Client: Our target is Protein S100: MPTDLEKALDSLIDVFHKYSLEKGNYHAIYRDDLRKLLTKECPHYTKNKDADTWFKELDVNADNAVNFEEYLVLVIKVGLAAHKESHKE

The starting nanobody is: EVQLVESGGGLVQPGGSLTLSCAASGFTEPIGVMAWYRQAPGKKRELVAFIYLNGGATYMDSVKGRFTISRDNAKNSVYLQMNSLRAEDTAVYYCAAQGEYQDHASWGQGTLVTVSS

Structure prediction before any mutation:
């Protein structure tokens, strides 16, 4: 039976694959699919930049795709924003 | 040579059930993800469900609770149990599979599911 943290990790992984599988390559999220991910999965914490700006920042190796490691950078940035917000009244 | 062969499509009434099967052959590595997609007439192909090598499965919201994906790793086969079928489920259903070291999926030719009252 997975722990709470393991369930959270499974959810992060499932979200990545829901959008990477849009074009049938589960290793990569492409620009249009990242736009959908931002809009549908974390709109509250990603509204500060448009999707093309997010994609450019995340695509560190400039291969026009966001791999899982690059996707984790988004998760870190969203997590920091969400954590700060949780401390506000 | 990699091949994926779907079967099990057909005509069914609303509320009915079908089981789709897909057998993959020719892979020289473990198949990391197997998935079902569907394409209704005049629409883009859409993801329906996917299943990892370890058996973890995820479903799109439109089919959650009605469809079940499963795989048999010994046969390199994936299945889609479709229950409580609706007219909106009418589509050609495609099987896809991708190895851990492949940079794209391999696709089957599709099997037609028609849900008609």
């Amino acid at each position: 039976m997975p722990t709470d943290l393991e369930k959270a990790l499974d959810s992060l992984i499932d979200v990545f694959h829901k959008y990477s599988l849009e074009k049938g390559n589960y290793h990569a999220i492409y620009r249009d699919d990242l736009r959908k991910l931002l809009t549908k999965e974390c709109p509250h914490y990603t509204k500060n930049k448009d999707a093309d700006t997010w994609f450019k920042e995340l695509d560190v190796n400039a291969d026009n795709a966001v791999n899982f490691e690059e996707y984790l950078v988004l998760v870190i940035k969203v997590g920091l924003a969400a954590h700060k917000e949780s401390h506000k009244e | 040579e990699v091949q994926l062969v779907e079967s099990g499509g057909g005509l069914v009434q609303p509320g009915g059930s079908l089981t789709l099967s897909c057998a993959a052959s020719g892979f020289t590595e473990p198949i990391g993800v197997m998935a079902w997609y569907r394409q209704a007439p005049g629409k883009k192909r859409e993801l329906v469900a996917f299943i990892y090598l370890n058996g973890g499965a995820t479903y799109m919201d439109s089919v959650k609770g009605r469809f079940t994906i499963s795989r048999d790793n010994a046969k390199n086969s994936v299945y889609l149990q479709m229950n409580s079928l609706r007219a909106e489920d009418t589509a050609v259903y495609y099987c896809a599979a991708q190895g851990e070291y492949q940079d794209h999926a391999s696709w089957g030719q599709g099997t037609l599911v028609t849900v008609s009252s």

How does it sit?

Consultant: Structures and outcomes here are computed rather than measured, with each swap's effect inferred from a predicted complex. Numbering runs sequentially along each chain, without an antibody scheme.

The binder covers a target helix and the adjoining loop. On the helix, binder Val33, Tyr37, Leu47 and Phe50 surround target Leu21, while binder Tyr52 and Thr58 hydrogen-bond to target Asp14. The binder's CDR3 follows the target loop from Gly24 to His27. This design is our first incumbent, meaning the best so far, on which swaps are made.

Client: Imagine the binder with arginine in place of Gly32 and methionine in place of Glu100. How would its affinity compare?

Consultant: Predicted affinity is far lower. In the incumbent, Gly32 grazes target Tyr26, and the Glu100 backbone hydrogen-bonds to target His27. The new design cannot be placed reliably, so contacts don't reveal which swap hurts.

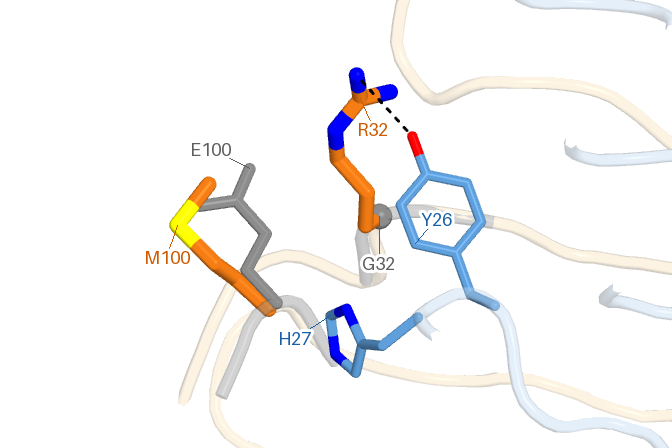
Arginine in place of Gly32 and methionine in place of Glu100 near target Tyr26 and His27, with old side chains gray, new ones orange and target residues blue. Throughout, dashed lines are the polar contacts of just the one model drawn; a bond that most other predictions lack is treated as absent in the text.

Client: Would leucine in place of Tyr52 and aspartate in place of Gln98 make it bind less well?

Consultant: Yes, far less well, by prediction. Tyr52 hydrogen-bonds to target Asp14 and His17, and Gln98 to target Asn25 and the Tyr26 backbone. No dependable structure emerges, but leucine lacks the hydroxyl and aspartate is shorter, so both attachments may suffer.

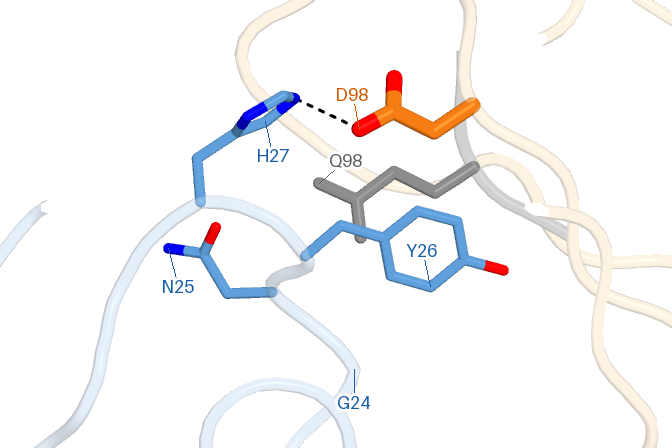
Aspartate in place of Gln98, beside target Gly24 through His27.

Client: With serine in place of Gln98 and isoleucine in place of Gly99, should we expect improvement?

Consultant: No, expect a decline. The binder's placement becomes uncertain. Serine may be too short for glutamine's bonds to the loop, and isoleucine adds bulk where glycine skims target Tyr26 and His27.

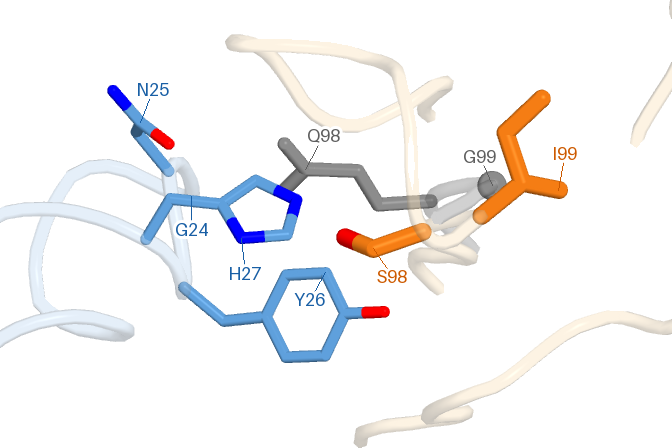
Serine in place of Gln98 and isoleucine in place of Gly99, beside target Gly24 through His27.

Client: How would histidine in place of both Phe50 and Tyr52 change the interaction?

Consultant: It is predicted to weaken it greatly, leaving no trustworthy arrangement. These CDR2 rings together cover target His17, Lys18 and Leu21, a surface that smaller, more polar histidines probably fit poorly.

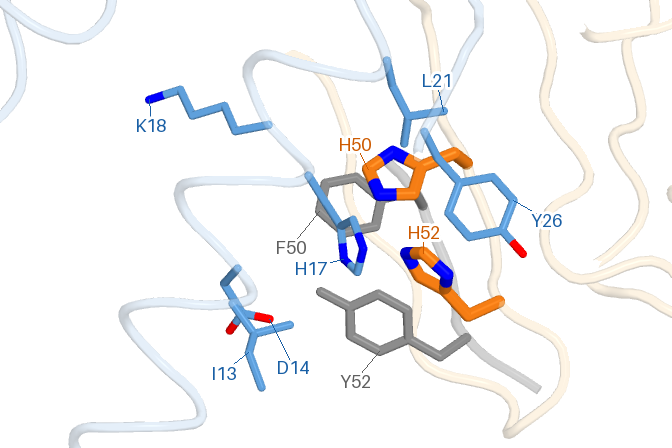
Histidine in place of Phe50 and Tyr52, near target Asp14, His17, Lys18 and Leu21.

Client: Picture arginine in place of Tyr52 and threonine in place of Glu100. How does affinity compare?

Consultant: It is predicted to be lower. Arg52 forms salt bridges with target Asp10 and Asp14 and lies against Ile13 and His17, while binder Thr100 keeps the backbone bond to target His27. The charge pairing may not repay the loss of tyrosine's ring and its bond to His17, though threonine could also contribute.

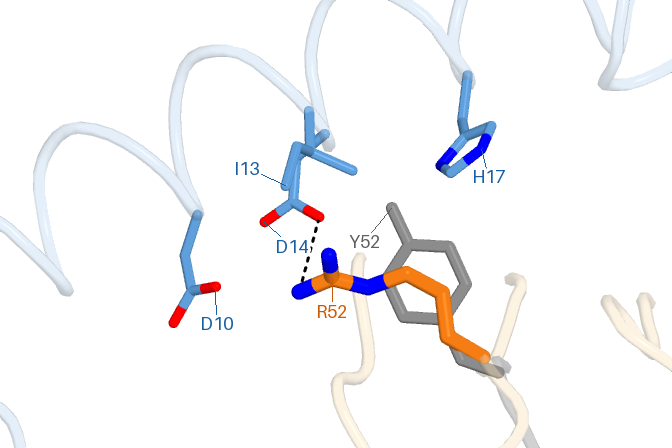
Arginine in place of Tyr52, near target Asp10, Ile13, Asp14 and His17.

Client: Would a design with isoleucine in place of Phe50 and asparagine in place of Asp103 bind less well?

Consultant: Yes, much weaker binding is predicted, with no settled placement. Branched isoleucine may not reproduce the ring's broad contact with target His17, Lys18 and Leu21. Binder Asp103 bonds to target Asn25 through its backbone, so that swap is harder to judge.

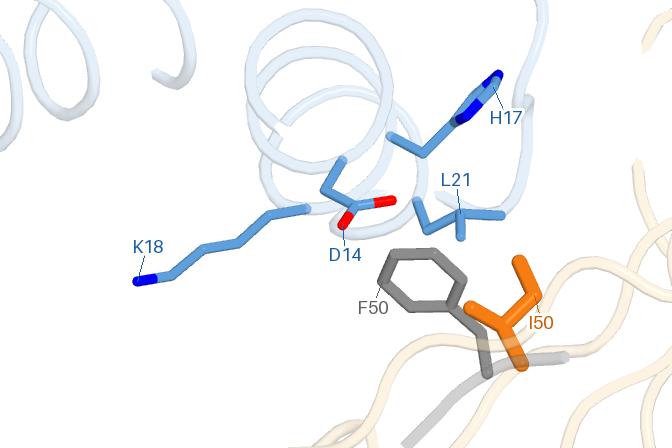
Isoleucine in place of Phe50, near target Asp14, His17, Lys18 and Leu21.

Client: Should leucine in place of Tyr52 and alanine in place of Glu100 improve the binder?

Consultant: No, a decline is expected. Ala100 preserves the backbone bond to target His27. Leu52 still touches target His17 but offers no hydrogen bond to it or to Asp14, which seems the likelier cost.

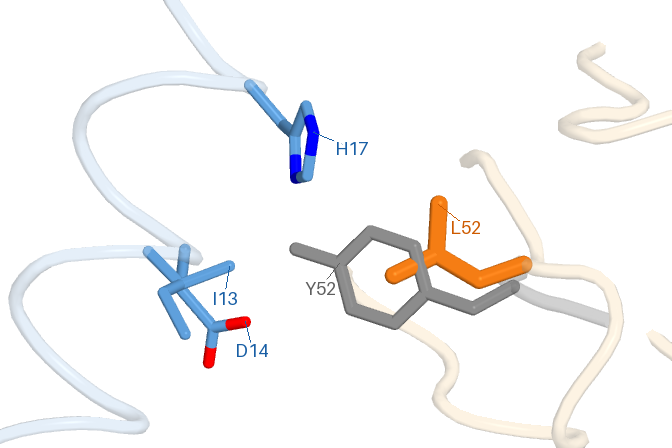
Leucine in place of Tyr52, near target Ile13, Asp14 and His17.

Client: What would tyrosine in place of Val33 and arginine in place of Phe50 do to the interaction?

Consultant: They would weaken it sharply, the prediction says. Both original residues nestle against target Leu21. Extra bulk and a charge plausibly disrupt that nonpolar cluster, although no reliable structure shows how.

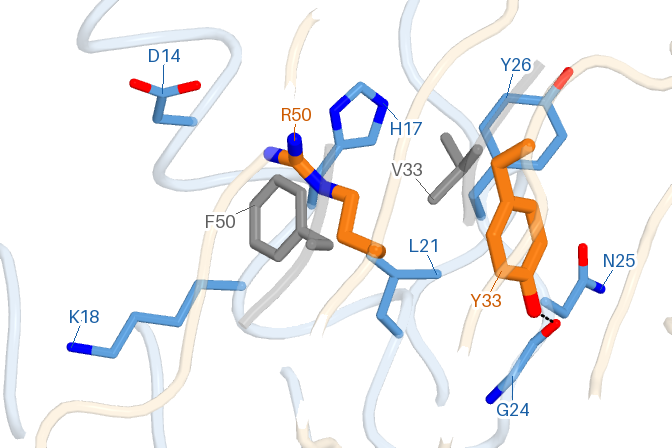
Tyrosine in place of Val33 and arginine in place of Phe50, near target His17, Lys18, Leu21 and Tyr26.

Client: Suppose the only differences are tyrosine in place of Asp103 and asparagine in place of His104. Where does affinity land?

Consultant: Below the incumbent's, as modelled. Tyr103 merely brushes target Asn25, losing the backbone bond, and Asn104 makes no lasting contact where histidine grazed the loop. Binder Ala105 also lets go of target Gly24, suggesting that this stretch of CDR3 loosens.

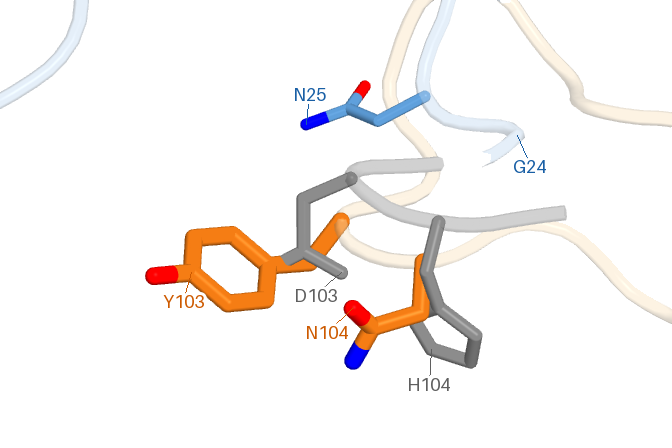
Tyrosine in place of Asp103 and asparagine in place of His104, beside target Gly24 and Asn25.

Client: Would binding suffer with histidine in place of Gln98 and leucine in place of His104?

Consultant: Yes, it is predicted to. His98 touches target Leu21 and Gly24 through Tyr26 but lacks glutamine's hydrogen bonds, while binder Leu104 rests on target Asn25. Binder Asp103 shifts its backbone bond from target Asn25 to Tyr26, and binder Thr58 releases target Asp14. The added packing apparently cannot offset the lost bonds.

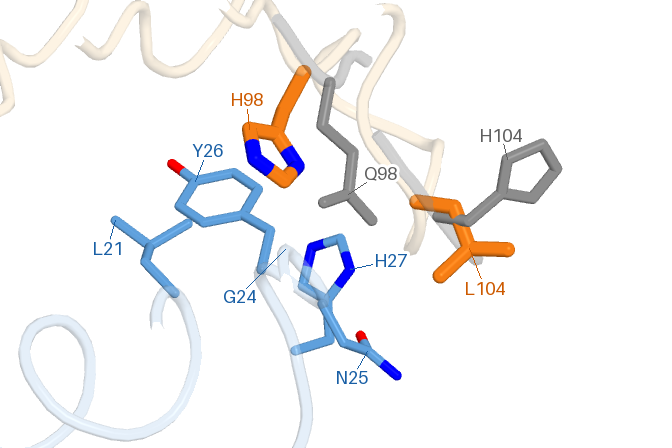
Histidine in place of Gln98 and leucine in place of His104, near target Leu21 and Gly24 through His27.

Client: If we introduce leucine in place of Thr58 and proline in place of Ala105, should the binder improve?

Consultant: Yes, improvement is expected, and this design becomes the incumbent. Leu58 leans on target Asp14 instead of hydrogen-bonding to it. Pro105 gives up alanine's backbone bond to target Gly24 but lies against both Gly24 and Asn25. Binder Tyr37 gains a bond to the Gly24 backbone, while binder Phe50 and Met60 lose their packing with target Lys18. Proline may steady CDR3, but neither swap can be credited alone.

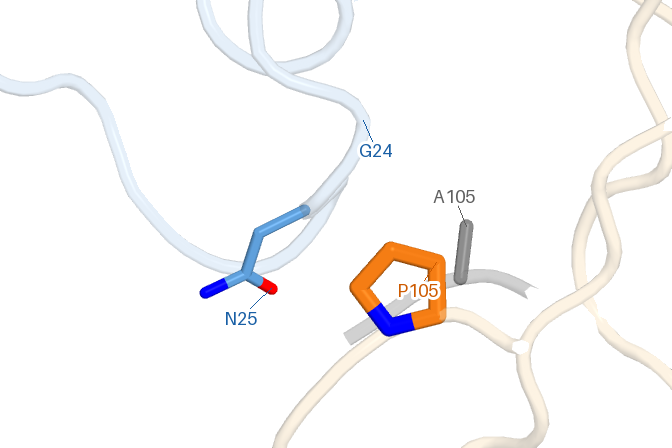
Proline in place of Ala105, beside target Gly24 and Asn25.

Client: How would arginine in place of Asp103 and leucine in place of Pro105 alter the interaction?

Consultant: They are expected to weaken it. Arg103 retains the backbone bond to target Asn25, and Leu105 reaches target Leu21 and bonds backbone to backbone with Gly24. However, binder Tyr37 and Trp107 lose their hold on Gly24, perhaps because the loop seats differently.

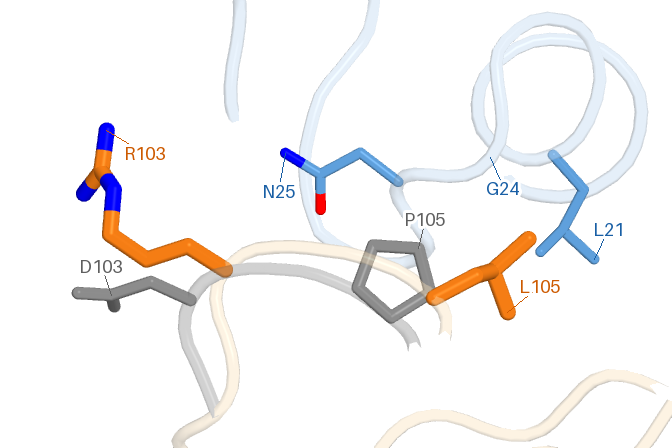
Arginine in place of Asp103 and leucine in place of Pro105, near target Leu21, Gly24 and Asn25.

Client: Imagine threonine in place of Tyr52 and asparagine in place of Pro105. How would affinity compare?

Consultant: Computed affinity is far lower, and the binding geometry is unresolved. Threonine is probably too short to bridge target Asp14 and His17 as tyrosine does, and proline's fit against the loop may go too.

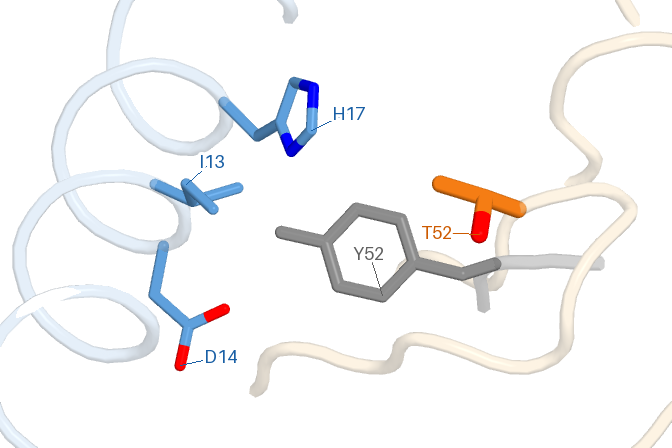
Threonine in place of Tyr52, near target Ile13, Asp14 and His17.

Client: Would isoleucine in place of Val33 and asparagine in place of Leu58 make it bind less well?

Consultant: No, it is predicted to bind better, so both swaps enter the incumbent. Ile33 keeps valine's contacts with target Leu21 and Tyr26 and, being one carbon larger, also reaches His17. Asn58 both touches target Asp14 and hydrogen-bonds to it, as suits an amide facing a carboxylate. Binder Phe50 regains target Lys18 and binder Tyr52 meets target Ile13, although the bonds from binder Tyr37 to target Gly24 and binder Asp103 to target Asn25 disappear. Fuller coverage of the helix may explain the gain.

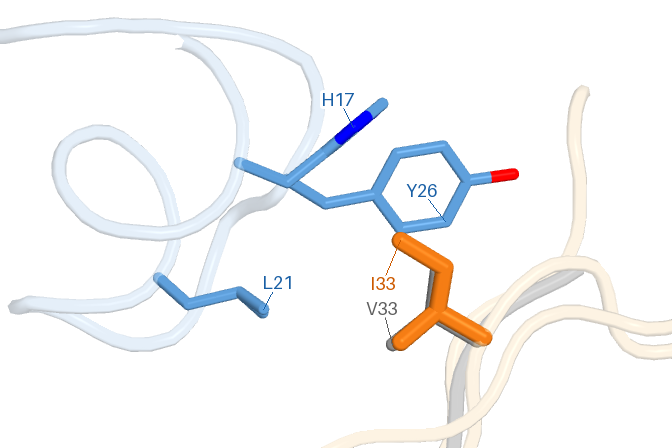
Isoleucine in place of Val33, near target His17, Leu21 and Tyr26.

Client: Should we expect improvement from methionine in place of Ile33 and glutamine in place of Pro105?

Consultant: No, expect a decline. Met33 touches the same target residues as isoleucine, and Gln105 makes a backbone bond to target Gly24 but leaves Asn25. Binder Gly99 loses its bond to target His27, and binder Trp107 slips off Gly24. Other contacts with Asn25 return, so the cause is unclear, though greater flexibility may count.

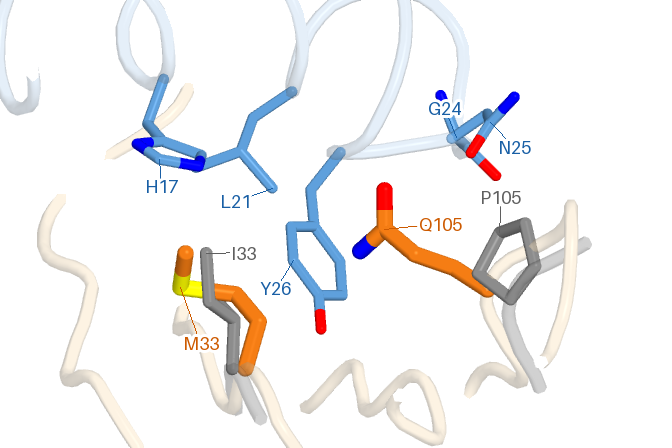
Methionine in place of Ile33 and glutamine in place of Pro105, near target His17, Leu21 and Gly24 through Tyr26.

Client: How would the interaction respond to asparagine in place of Tyr52 and histidine in place of Glu100?

Consultant: It would weaken greatly, by prediction, with no credible placement. Asparagine can hydrogen-bond but probably cannot span target Ile13, Asp14 and His17 like tyrosine. Whether histidine keeps the Glu100 backbone's bonds to target Tyr26 and His27 is unknown.

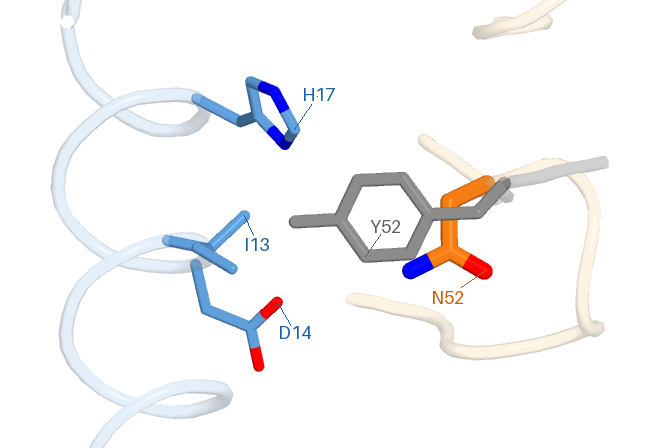
Asparagine in place of Tyr52, near target Ile13, Asp14 and His17.

Client: Take leucine in place of Phe50 and tyrosine in place of Gly99. How does affinity compare?

Consultant: Expect it to be far lower. The complex is too uncertain to read, but leucine may cover less of the helix than phenylalanine, and tyrosine may crowd the spot where the Gly99 backbone bonds to target His27.

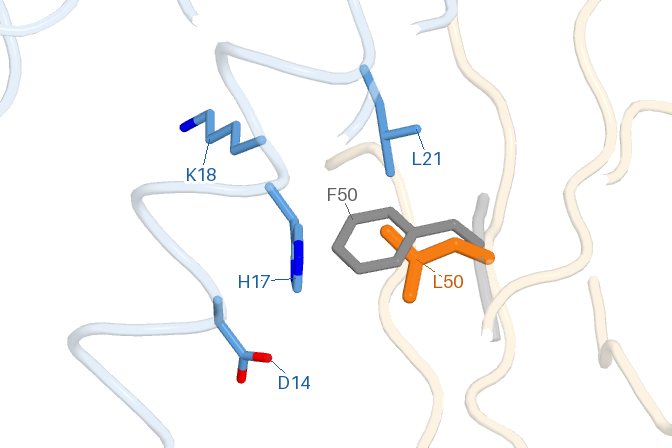
Leucine in place of Phe50, near target Asp14, His17, Lys18 and Leu21.

Client: Would a design with phenylalanine in place of Ile33 and isoleucine in place of Glu100 bind less well?

Consultant: Yes, far less well in the prediction, which gives no firm placement. A ring may overfill the space among target His17, Leu21 and Tyr26, while branched isoleucine could disturb the binder backbone beside target His27.

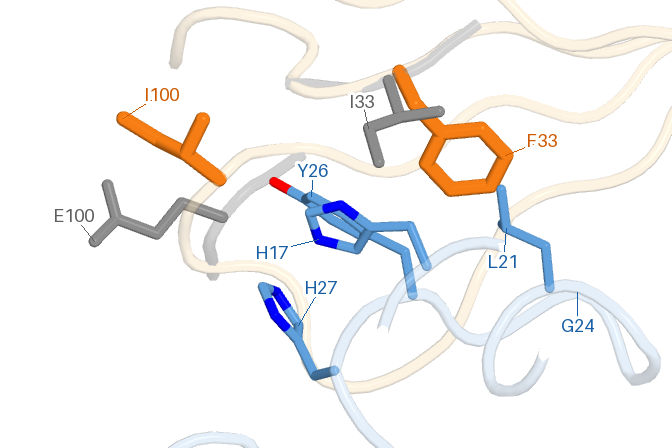
Phenylalanine in place of Ile33 and isoleucine in place of Glu100, near target His17, Leu21, Tyr26 and His27.

Client: With valine in place of Ile33 and alanine in place of Pro105, should the binder improve?

Consultant: No, a decline is expected. Val33 no longer reaches target His17, Ala105 touches target Gly24 without Asn25, and binder Tyr52 loses target Ile13. Since Asn58 stays, this supports Ile33 and Pro105 as a pair without separating them.

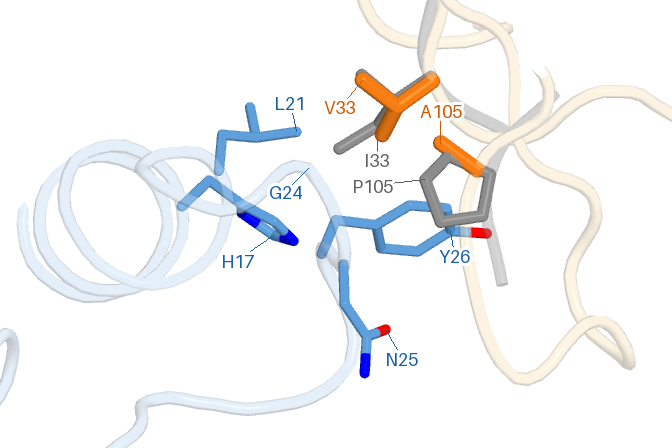
Valine in place of Ile33 and alanine in place of Pro105, near target His17, Leu21 and Gly24 through Tyr26.

Client: Which design is best overall?

Consultant: The predictions favor the incumbent: EVQLVESGGGLVQPGGSLTLSCAASGFTEPIGIMAWYRQAPGKKRELVAFIYLNGGANYMDSVKGRFTISRDNAKNSVYLQMNSLRAEDTAVYYCAAQGEYQDHPSWGQGTLVTVSS

It carries isoleucine in place of Val33, asparagine in place of Thr58 and proline in place of Ala105. It is predicted to bind far better than the start, with moderate confidence in the modelled interface.

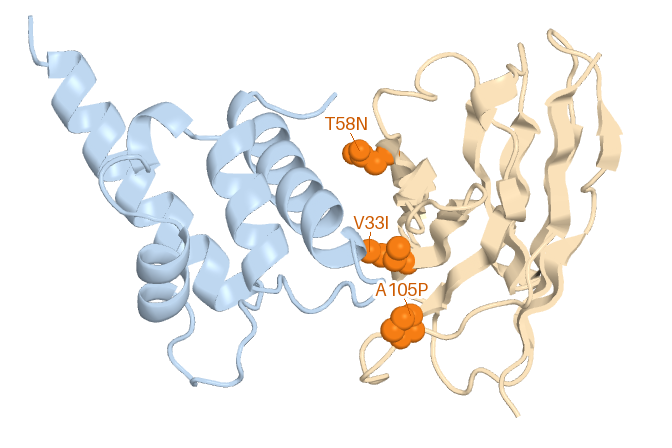
The whole final complex, with the target pale blue, the binder pale orange and side chains differing from the start as orange spheres.

Client: So what does this target want from a binder?

Consultant: Along the helix, the predictions favor a hydrophobic cradle for target Leu21, built from binder Tyr37, Leu47, aromatic Phe50 and medium-sized, branched Ile33. They also favor Tyr52, whose ring and hydroxyl engage target Ile13, Asp14 and His17, with Asn58 as a compact hydrogen-bond partner for Asp14. Along the target loop, they favor the binder's Gln98 amide, backbone bonds from Gly99, Glu100 and Gln102 to target His27, and the rings of Pro105 and Trp107 against target Gly24.

They argue against replacing binder Phe50, Tyr52 or Gln98, putting an aromatic ring at position 33, or enlarging Gly99. Because the swaps come in pairs, each single-position preference remains an inference.